The target is a bacterial 8-oxo-dGTP diphosphatase.

Target sequence: MVAAVAERDGRFLLCRRPAHKRHGGLWEFPGGKLEPGESPQDAARRELAEELGVEVLACGEALYAIEDPGSPFVIEFHRVAFAGEPVCLEHAALAWVDVLEMLRLELAPGDRRFAEVLRGEGL

Starting nanobody, numbered sequentially along the chain: QVQLVESGGGLVQAGGSLRLSCAASGRTDSIDLAGWFRQAPGKEREFVAVVVVADGSTDYAHSVKGRFTISRDNAKNTVYLQMNSLKPEDTAVYYCAVFELEGEVVSKSYWGQGTQVTVSS

Computed backbone of the complex, before any changes:
Amino acid sequence: MVAAVAERDGRFLLCRRPAHKRHGGLWEFPGGKLEPGESPQDAARRELAEELGVEVLACGEALYAIEDPGSPFVIEFHRVAFAGEPVCLEHAALAWVDVLEMLRLELAPGDRRFAEVLRGEGL
Amino acid sequence: QVQLVESGGGLVQAGGSLRLSCAASGRTDSIDLAGWFRQAPGKEREFVAVVVVADGSTDYAHSVKGRFTISRDNAKNTVYLQMNSLKPEDTAVYYCAVFELEGEVVSKSYWGQGTQVTVSS
């Protein structure tokens, strides 16, 4: 799975899951599962276009990876550069938050772990 | 202000090759990304390839991986797209674009006028 990390002025793009979906109402870095034959870069481009209407132009190597408990998937966090203004095409809300604000959000478990890494290690 | 001049488009048979060039002039010292996009008739413009100016790293749309190569000559402020093993589906107007970033979000973009690539079956 890929999670996209985009920072501007010390703030990161976070998105809230729709209330009717599994884990609805939790905040996450936008992204999703890789389709067959996709690299993380391919998946980030497709997912962010579908979810936010933005065009991913560059995708760095994984900053961090975490095993998703109870799942065969690893969540990889990748920095992405994109063009366009993000809008909620699939999410309930979005926000640009610094790390302290991020930690106050109701985050999905893997995303919370990464947020704590950002606070402690200064990625 | 950045101006982009594209060249190298044309008509080619399927399986053939073309090389597109994009010369940038003006205030180019703030450019962070350079890339190629294309638009086929009746379709939305789509990403093709990008190069990161600072470190030369590249990325490609899935449909062109292994066939297309983007490169940049920093001394000439020129970006190239080498297109090999062309297919009729590659027929489009190809646009060069360059981008300034603020953090990881595009703050300014500059586009060429486009060059036609037609691949006959």
């Amino acid at each position: 799975m890929v999670a996209a990390v985009a920072e501007r002025d010390g703030r990161f793009l976070l998105c809230r899951r729709p209330a009717h979906k599994r884990h609805g109402g939790l905040w996450e870095f936008p992204g999703g599962k890789l389709e067959p034959g996709e690299s993380p870069q391919d998946a980030a481009r497709r997912e962010l276009a579908e979810e936010l209407g933005v065009e991913v132009l560059a995708c760095g190597e994984a900053l961090y990876a975490i095993e998703d408990p109870g799942s065969p998937f690893v969540i990889e966090f990748h920095r992405v550069a994109f063009a366009g203004e993000p809008v909620c095409l699939e999410h309930a809300a979005l926000a640009w938050v610094d790390v302290l604000e991020m930690l106050r959000l109701e985050l999905a478990p893997g995303d919370r772990r990464f947020a704590e890494v950002l606070r402690g290690e200064g990625l | 202000q950045v101006q982009l001049v594209e060249s190298g488009g044309g008509l080619v048979q399927a399986g053939g090759s073309l090389r597109l060039s994009c010369a940038a002039s003006g205030r180019t010292d703030s450019i962070d990304l350079a890339g190629w996009f294309r638009q086929a008739p009746g379709k939305e413009r789509e990403f093709v390839a990008v190069v990161v100016v600072a470190d030369g790293s590249t990325d490609y749309a899935h449909s062109v991986k292994g066939r297309f190569t983007i490169s940049r000559d920093n001394a000439k402020n020129t970006v190239y797209l080498q297109m090999n093993s062309l297919k009729p589906e590659d027929t489009a107007v190809y646009y060069c674009a360059v981008f300034e970033l603020e953090g990881e979000v595009v703050s300014k973009s500059y586009w060429g006028q486009g060059t036609q690539v037609t691949v006959s079956s």

Every structure and binding outcome here comes from computation, with nothing measured in the lab.

The first trial changes the nanobody at L33I and D59H. Leu33, in CDR1, rests against the target's Leu57, while Asp59, in CDR2, touches the target's Gln41 and forms a salt bridge with its Arg45. Predicted affinity decreases sharply, and the starting design remains the template, the best design so far. The variant has no reliable binding position. Losing the salt bridge may matter, but the two changes cannot be separated.

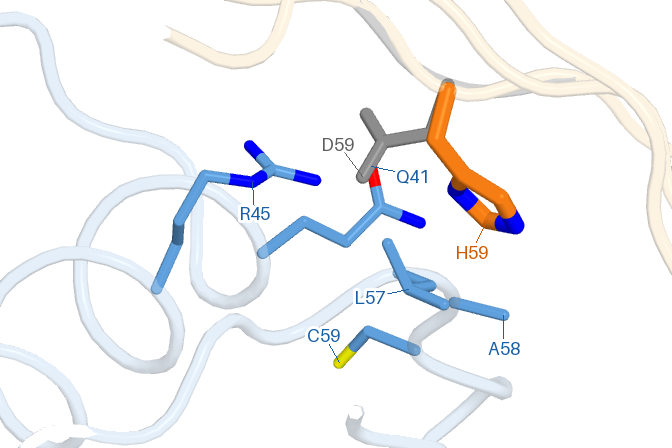
D59H laid onto the template's pose near target Gln41, Arg45 and Cys59, with the old side chain gray, the new one orange and target residues blue. Each close-up shows one of several predicted models, with close polar atoms joined by dashes; the text follows the consensus of the predictions, so the two can differ.

Trial 2 pairs L33F with V106W. Leu33 contacts the target's Leu57, and Val106, in CDR3, lies against target Phe82 and Ala83, making a backbone hydrogen bond with Phe82. The result is a large decrease in predicted affinity, with no dependable complex. Either aromatic replacement may be too bulky.

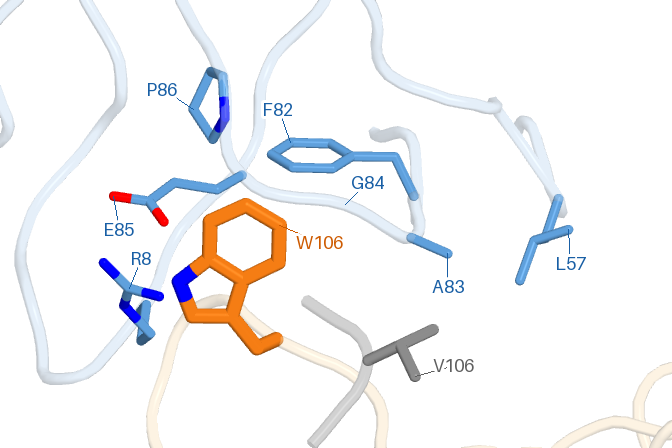
V106W overlaid on the template's pose, with target Phe82, Ala83 and Gly84.

Next come L33I and V105P. Leu33 meets the target's Leu57, while Val105 nestles against target Arg8, Phe82 and Trp96. Predicted affinity decreases steeply, and the binding position becomes uncertain. Proline restricts the backbone and could distort a stretch of CDR3 that hydrogen-bonds to the target on both sides of it.

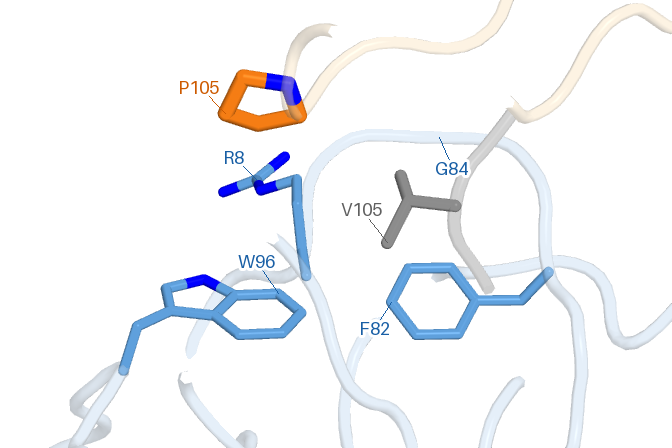
V105P placed on the template's pose, with target Arg8, Phe82 and Trp96.

Trial 4 makes two CDR3 changes, L101Q and E104S. Leu101 sits against the target's Ala81. Glu104 touches target Ala6, forms a salt bridge with Arg79, and hydrogen-bonds to the backbone of Glu7 and Phe82. Predicted affinity increases, and both changes enter the template.

Gln101 only grazes Ala81. Ser104 gives up the salt bridge but keeps the backbone bonds, nestles against Ala6 and Glu7, and adds a hydrogen bond to the backbone of target Val80. A short hydroxyl side chain may suit this spot between target strands, though its effect is not isolated.

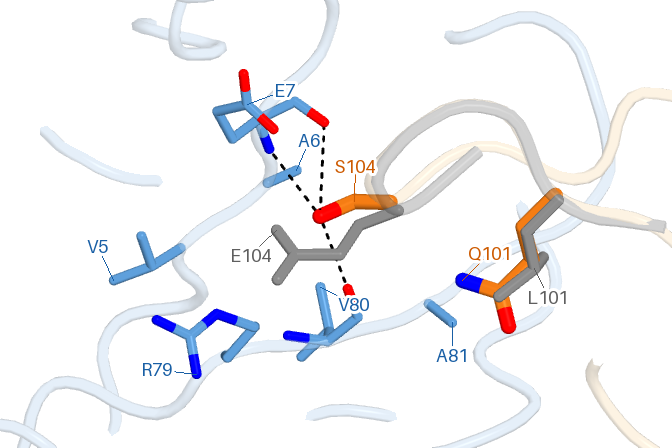
E104S and L101Q, with target Ala6, Glu7, Arg79, Val80 and Ala81.

Trial 5 introduces D59F and G103F. Asp59 pairs with the target's Arg45, and Gly103 just brushes its Glu7. A large decrease in predicted affinity follows, leaving no trustworthy pose. Removing the charge pair or crowding the glycine's position could each be responsible.

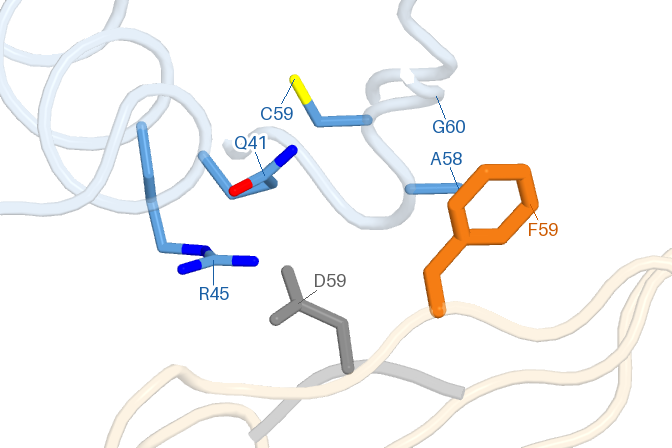
D59F, with target Gln41, Arg45, Ala58 and Cys59.

The same positions change in trial 6, as D59T and G103T, again replacing the partner of target Arg45 and the glycine beside target Glu7. Predicted affinity decreases heavily, and the nanobody has no settled placement. Since smaller replacements also fare poorly, glycine's backbone freedom may matter, although both trials also remove the salt bridge.

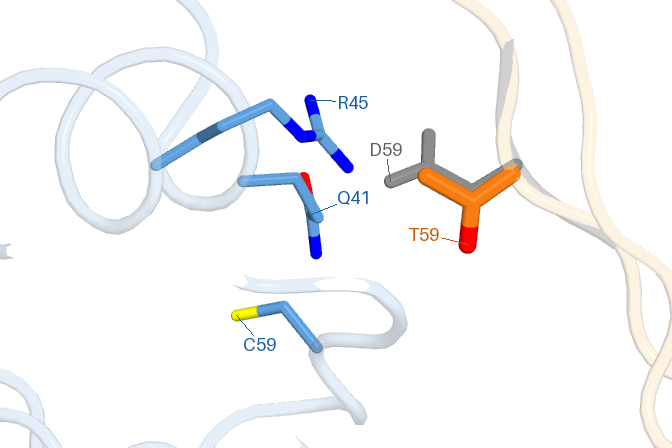
D59T superimposed on the template's pose, with target Gln41, Arg45 and Cys59.

Trial 7 combines L33P and F99I. Leu33 now touches the target's Leu57 and Ala58, and Phe99, in CDR3, also leans on Leu57. Predicted affinity decreases greatly, with no credible binding arrangement. Reshaping two side chains around the same leucine may break up that hydrophobic cluster.

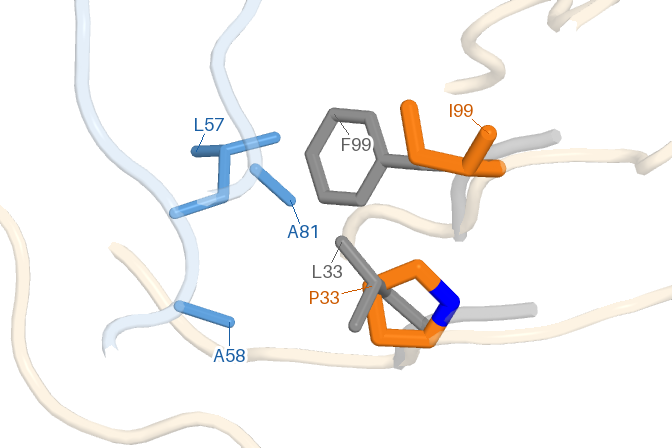
F99I and L33P laid onto the template's pose, with target Leu57, Ala58 and Ala81.

Trial 8 applies L33I and D59H to the current template. Leu33 contacts target Leu57 and Ala58, while Asp59 contacts target Gln41 and Arg45. Predicted affinity increases, and both changes are carried forward.

Ile33 stays on Leu57. His59 lies against target Ala58 and Cys59 and hydrogen-bonds to the Cys59 backbone, while the nanobody's His62 gains a hydrogen bond to target Asp42. These contacts may outweigh the lost salt bridge. The identical pair fared badly in the first trial, so its value seems to depend on having Gln101, Ser104 or both. The contacts do not show why.

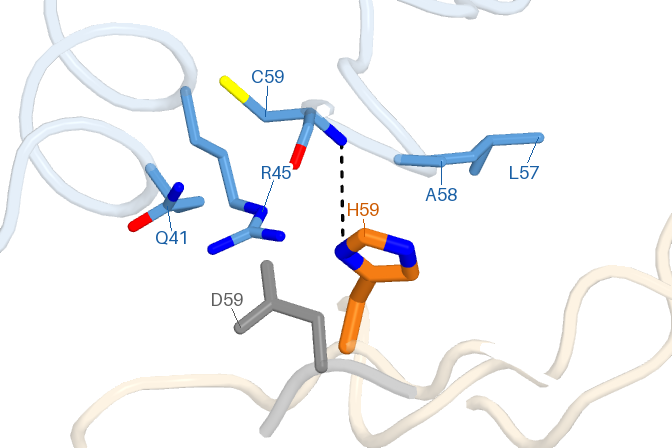
D59H, with target Gln41, Arg45, Ala58 and Cys59.

Trial 9 brings V52T and S104A. Val52, in CDR2, lightly touches the target's Ala58, and Ser104 hydrogen-bonds to the backbone of target Glu7, Val80 and Phe82. Predicted affinity decreases sharply, and no reliable pose emerges. Alanine lacks serine's hydroxyl, a plausible cause, though the more polar Thr52 may contribute.

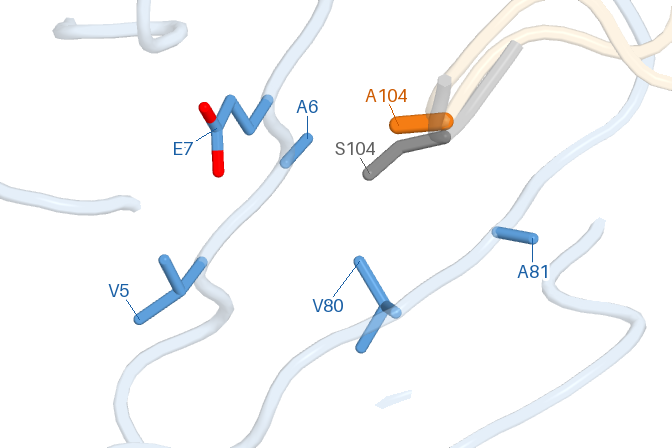
S104A, with target Ala6, Glu7 and Val80.

In trial 10 the changes are V50Y and S104I. Val50 skims the target's Leu57, while Ser104 sits against target Ala6 and Glu7. The decrease in predicted affinity is large, and the complex is poorly defined. Isoleucine cannot hydrogen-bond through its side chain, and both replacements need more room.

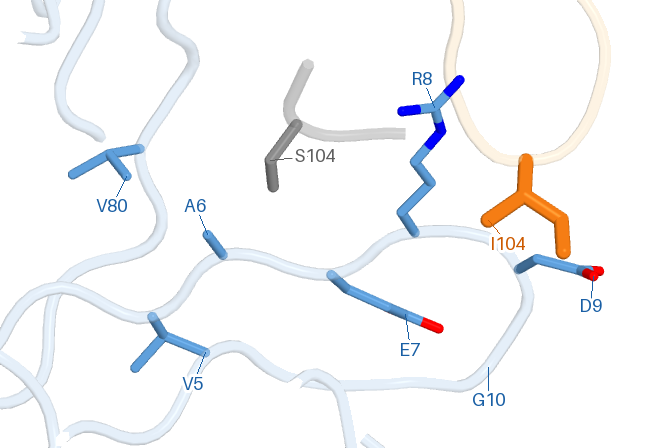
S104I overlaid on the template's pose, with target Ala6, Glu7 and Val80.

Trial 11 tests F99T and V106I, where Phe99 covers target Leu57 and Val106 contacts target Phe82 and Ala83. Predicted affinity decreases steeply, without a dependable placement. Threonine may be too short and polar to cover the leucine, though the larger Ile106 could share the blame.

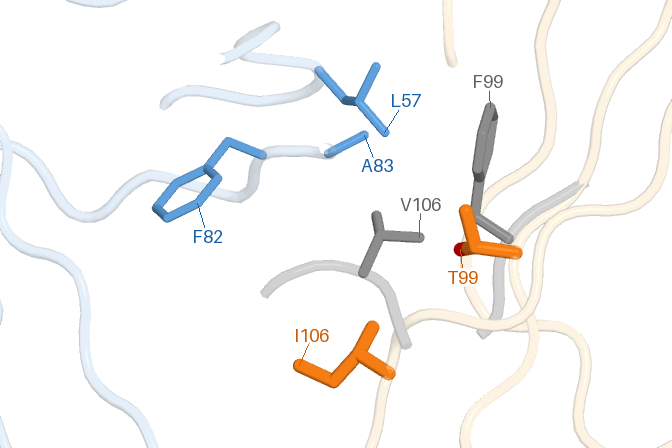
V106I and F99T placed on the template's pose, with target Leu57, Phe82 and Ala83.

Trial 12 changes neighbors, S104D and V105N. Ser104 bonds to the target's backbone, and Val105 rests on target Arg8, Phe82 and Trp96. Here predicted affinity decreases by a wide margin, and the pose is uncertain. Aspartate would bring negative charge near target Glu7, while asparagine would put a polar group against aromatic rings.

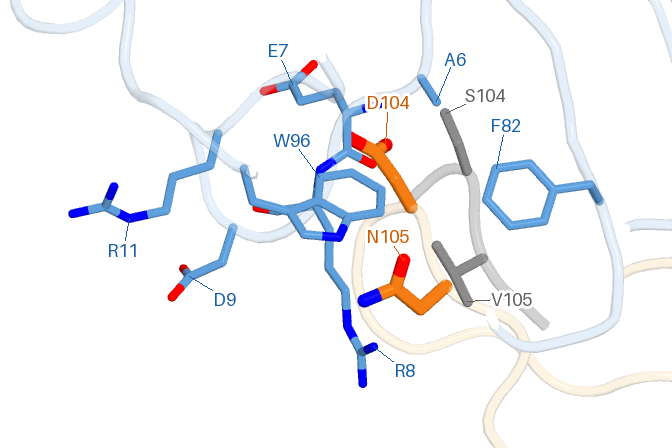
S104D and V105N laid onto the template's pose, with target Glu7, Arg8, Phe82 and Trp96.

F99R and S104G make up trial 13, replacing the ring on target Leu57 and the serine bonded to target Glu7 and Val80. Predicted affinity decreases greatly, with no convincing complex. Charge beside the leucine may be costly, as may glycine's flexibility and missing hydroxyl.

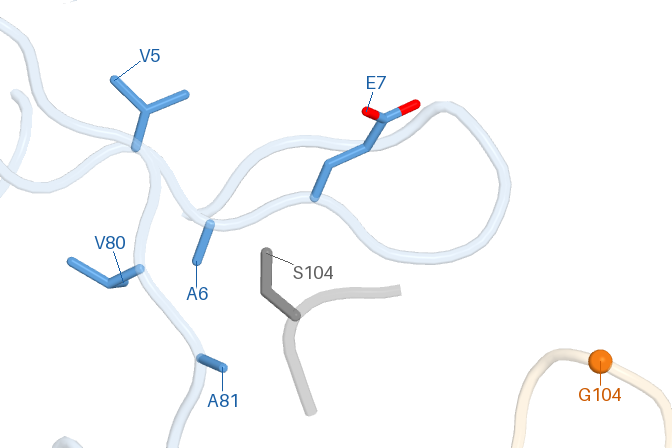
S104G superimposed on the template's pose, with target Ala6, Glu7 and Val80.

Trial 14 combines H59D with S104D. His59 hydrogen-bonds to the backbone of target Cys59, and Ser104 to that of target Glu7, Val80 and Phe82. Predicted affinity decreases, so the template stands.

This variant does keep a defined pose. Asp59 regains the salt bridge with target Arg45, and Asp104 forms one with target Arg79. However, the bonds to Cys59 and Val80 disappear, as does the one from the nanobody's His62 to target Asp42. Asp104 also sits near target Glu7, and the nanobody's Glu102 near target Asp9. Two salt bridges apparently do not repay the lost hydrogen bonds and the repulsion between like charges.

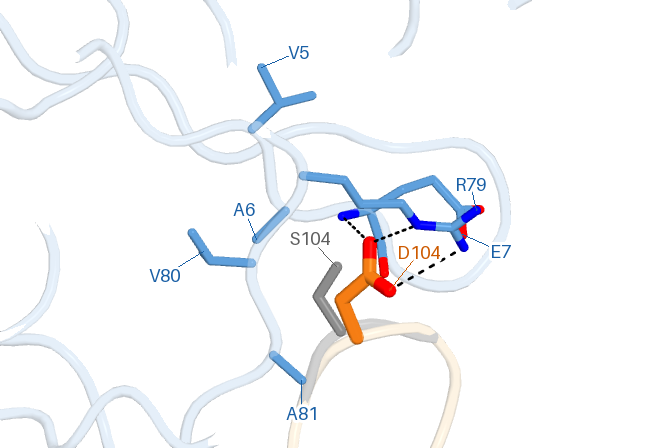
S104D, with target Ala6, Glu7, Arg79 and Val80.

Trial 15 pairs V50W with F99I. Val50 has only slight contact with the target's Leu57, while Phe99 presses against it. There is a large decrease in predicted affinity and no reliable pose. Tryptophan may overfill the space, or isoleucine's branched shape may fit poorly.

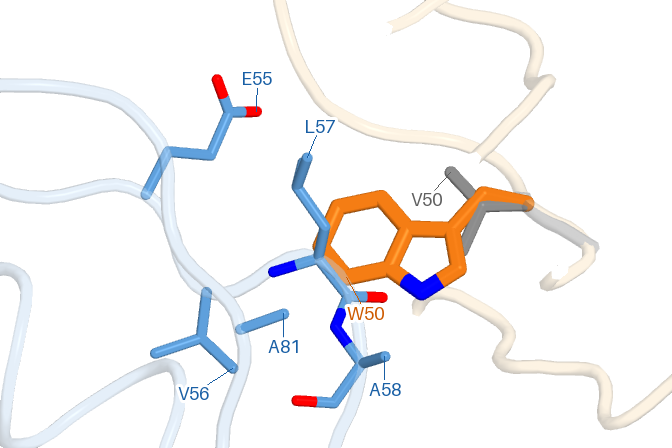
V50W overlaid on the template's pose, with target Glu55, Leu57 and Ala58.

Trial 16 makes F99M and Q101L. Phe99 lies on the target's Leu57, and Gln101 grazes its Ala81. Predicted affinity increases, and both changes are kept. Met99 maintains the Leu57 contact, perhaps because a long, flexible hydrophobic chain can adapt to it, while Leu101 restores fuller contact with Ala81. Either change could supply the gain. The return to leucine hints that E104S was the useful part of trial 4.

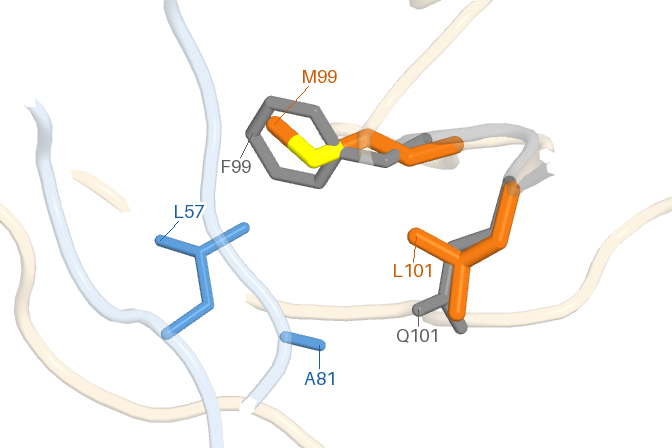
F99M and Q101L, with target Leu57 and Ala81.

This variant is the best overall. It carries L33I, D59H, F99M and E104S, with a confidently modelled interface and a large increase in predicted affinity over the start.

Final sequence: QVQLVESGGGLVQAGGSLRLSCAASGRTDSIDIAGWFRQAPGKEREFVAVVVVADGSTHYAHSVKGRFTISRDNAKNTVYLQMNSLKPEDTAVYYCAVMELEGSVVSKSYWGQGTQVTVSS

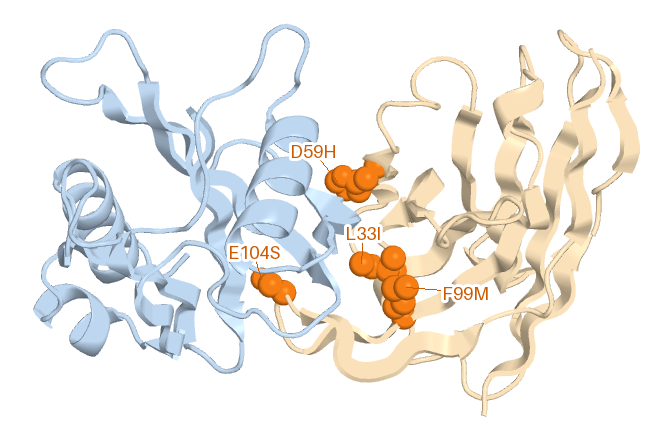
The final complex, with the target pale blue, the nanobody pale orange and side chains that differ from the start as orange spheres.

The predictions favor a CDR3 that pairs with the target's strands, using the backbone of positions 104 and 106 to bond with target Glu7 and Phe82. Serine is the preferred side chain at 104, where it also bonds to target Val80. Compact hydrophobic residues fit around it: Leu101 on target Ala81, Val105 against target Arg8, Phe82 and Trp96, and Val106 on target Phe82 and Ala83.

The target's Leu57 favors a hydrophobic surround, supplied by the nanobody's Ile33, Phe37, Phe47 and Met99. Polar contacts complete the interface: His59 bonds to the target's Cys59 backbone, an arrangement favored only with Ser104 present, while His62 and Lys65 engage target Asp42 and Lys65 also reaches target Ser39.

Although changes always came in pairs, the predictions argue against large aromatics at nanobody positions 33, 50 and 106, proline at 33 or 105, replacing Gly103, branched or charged residues at 99, and extra negative charge near the target's Glu7 and Asp9.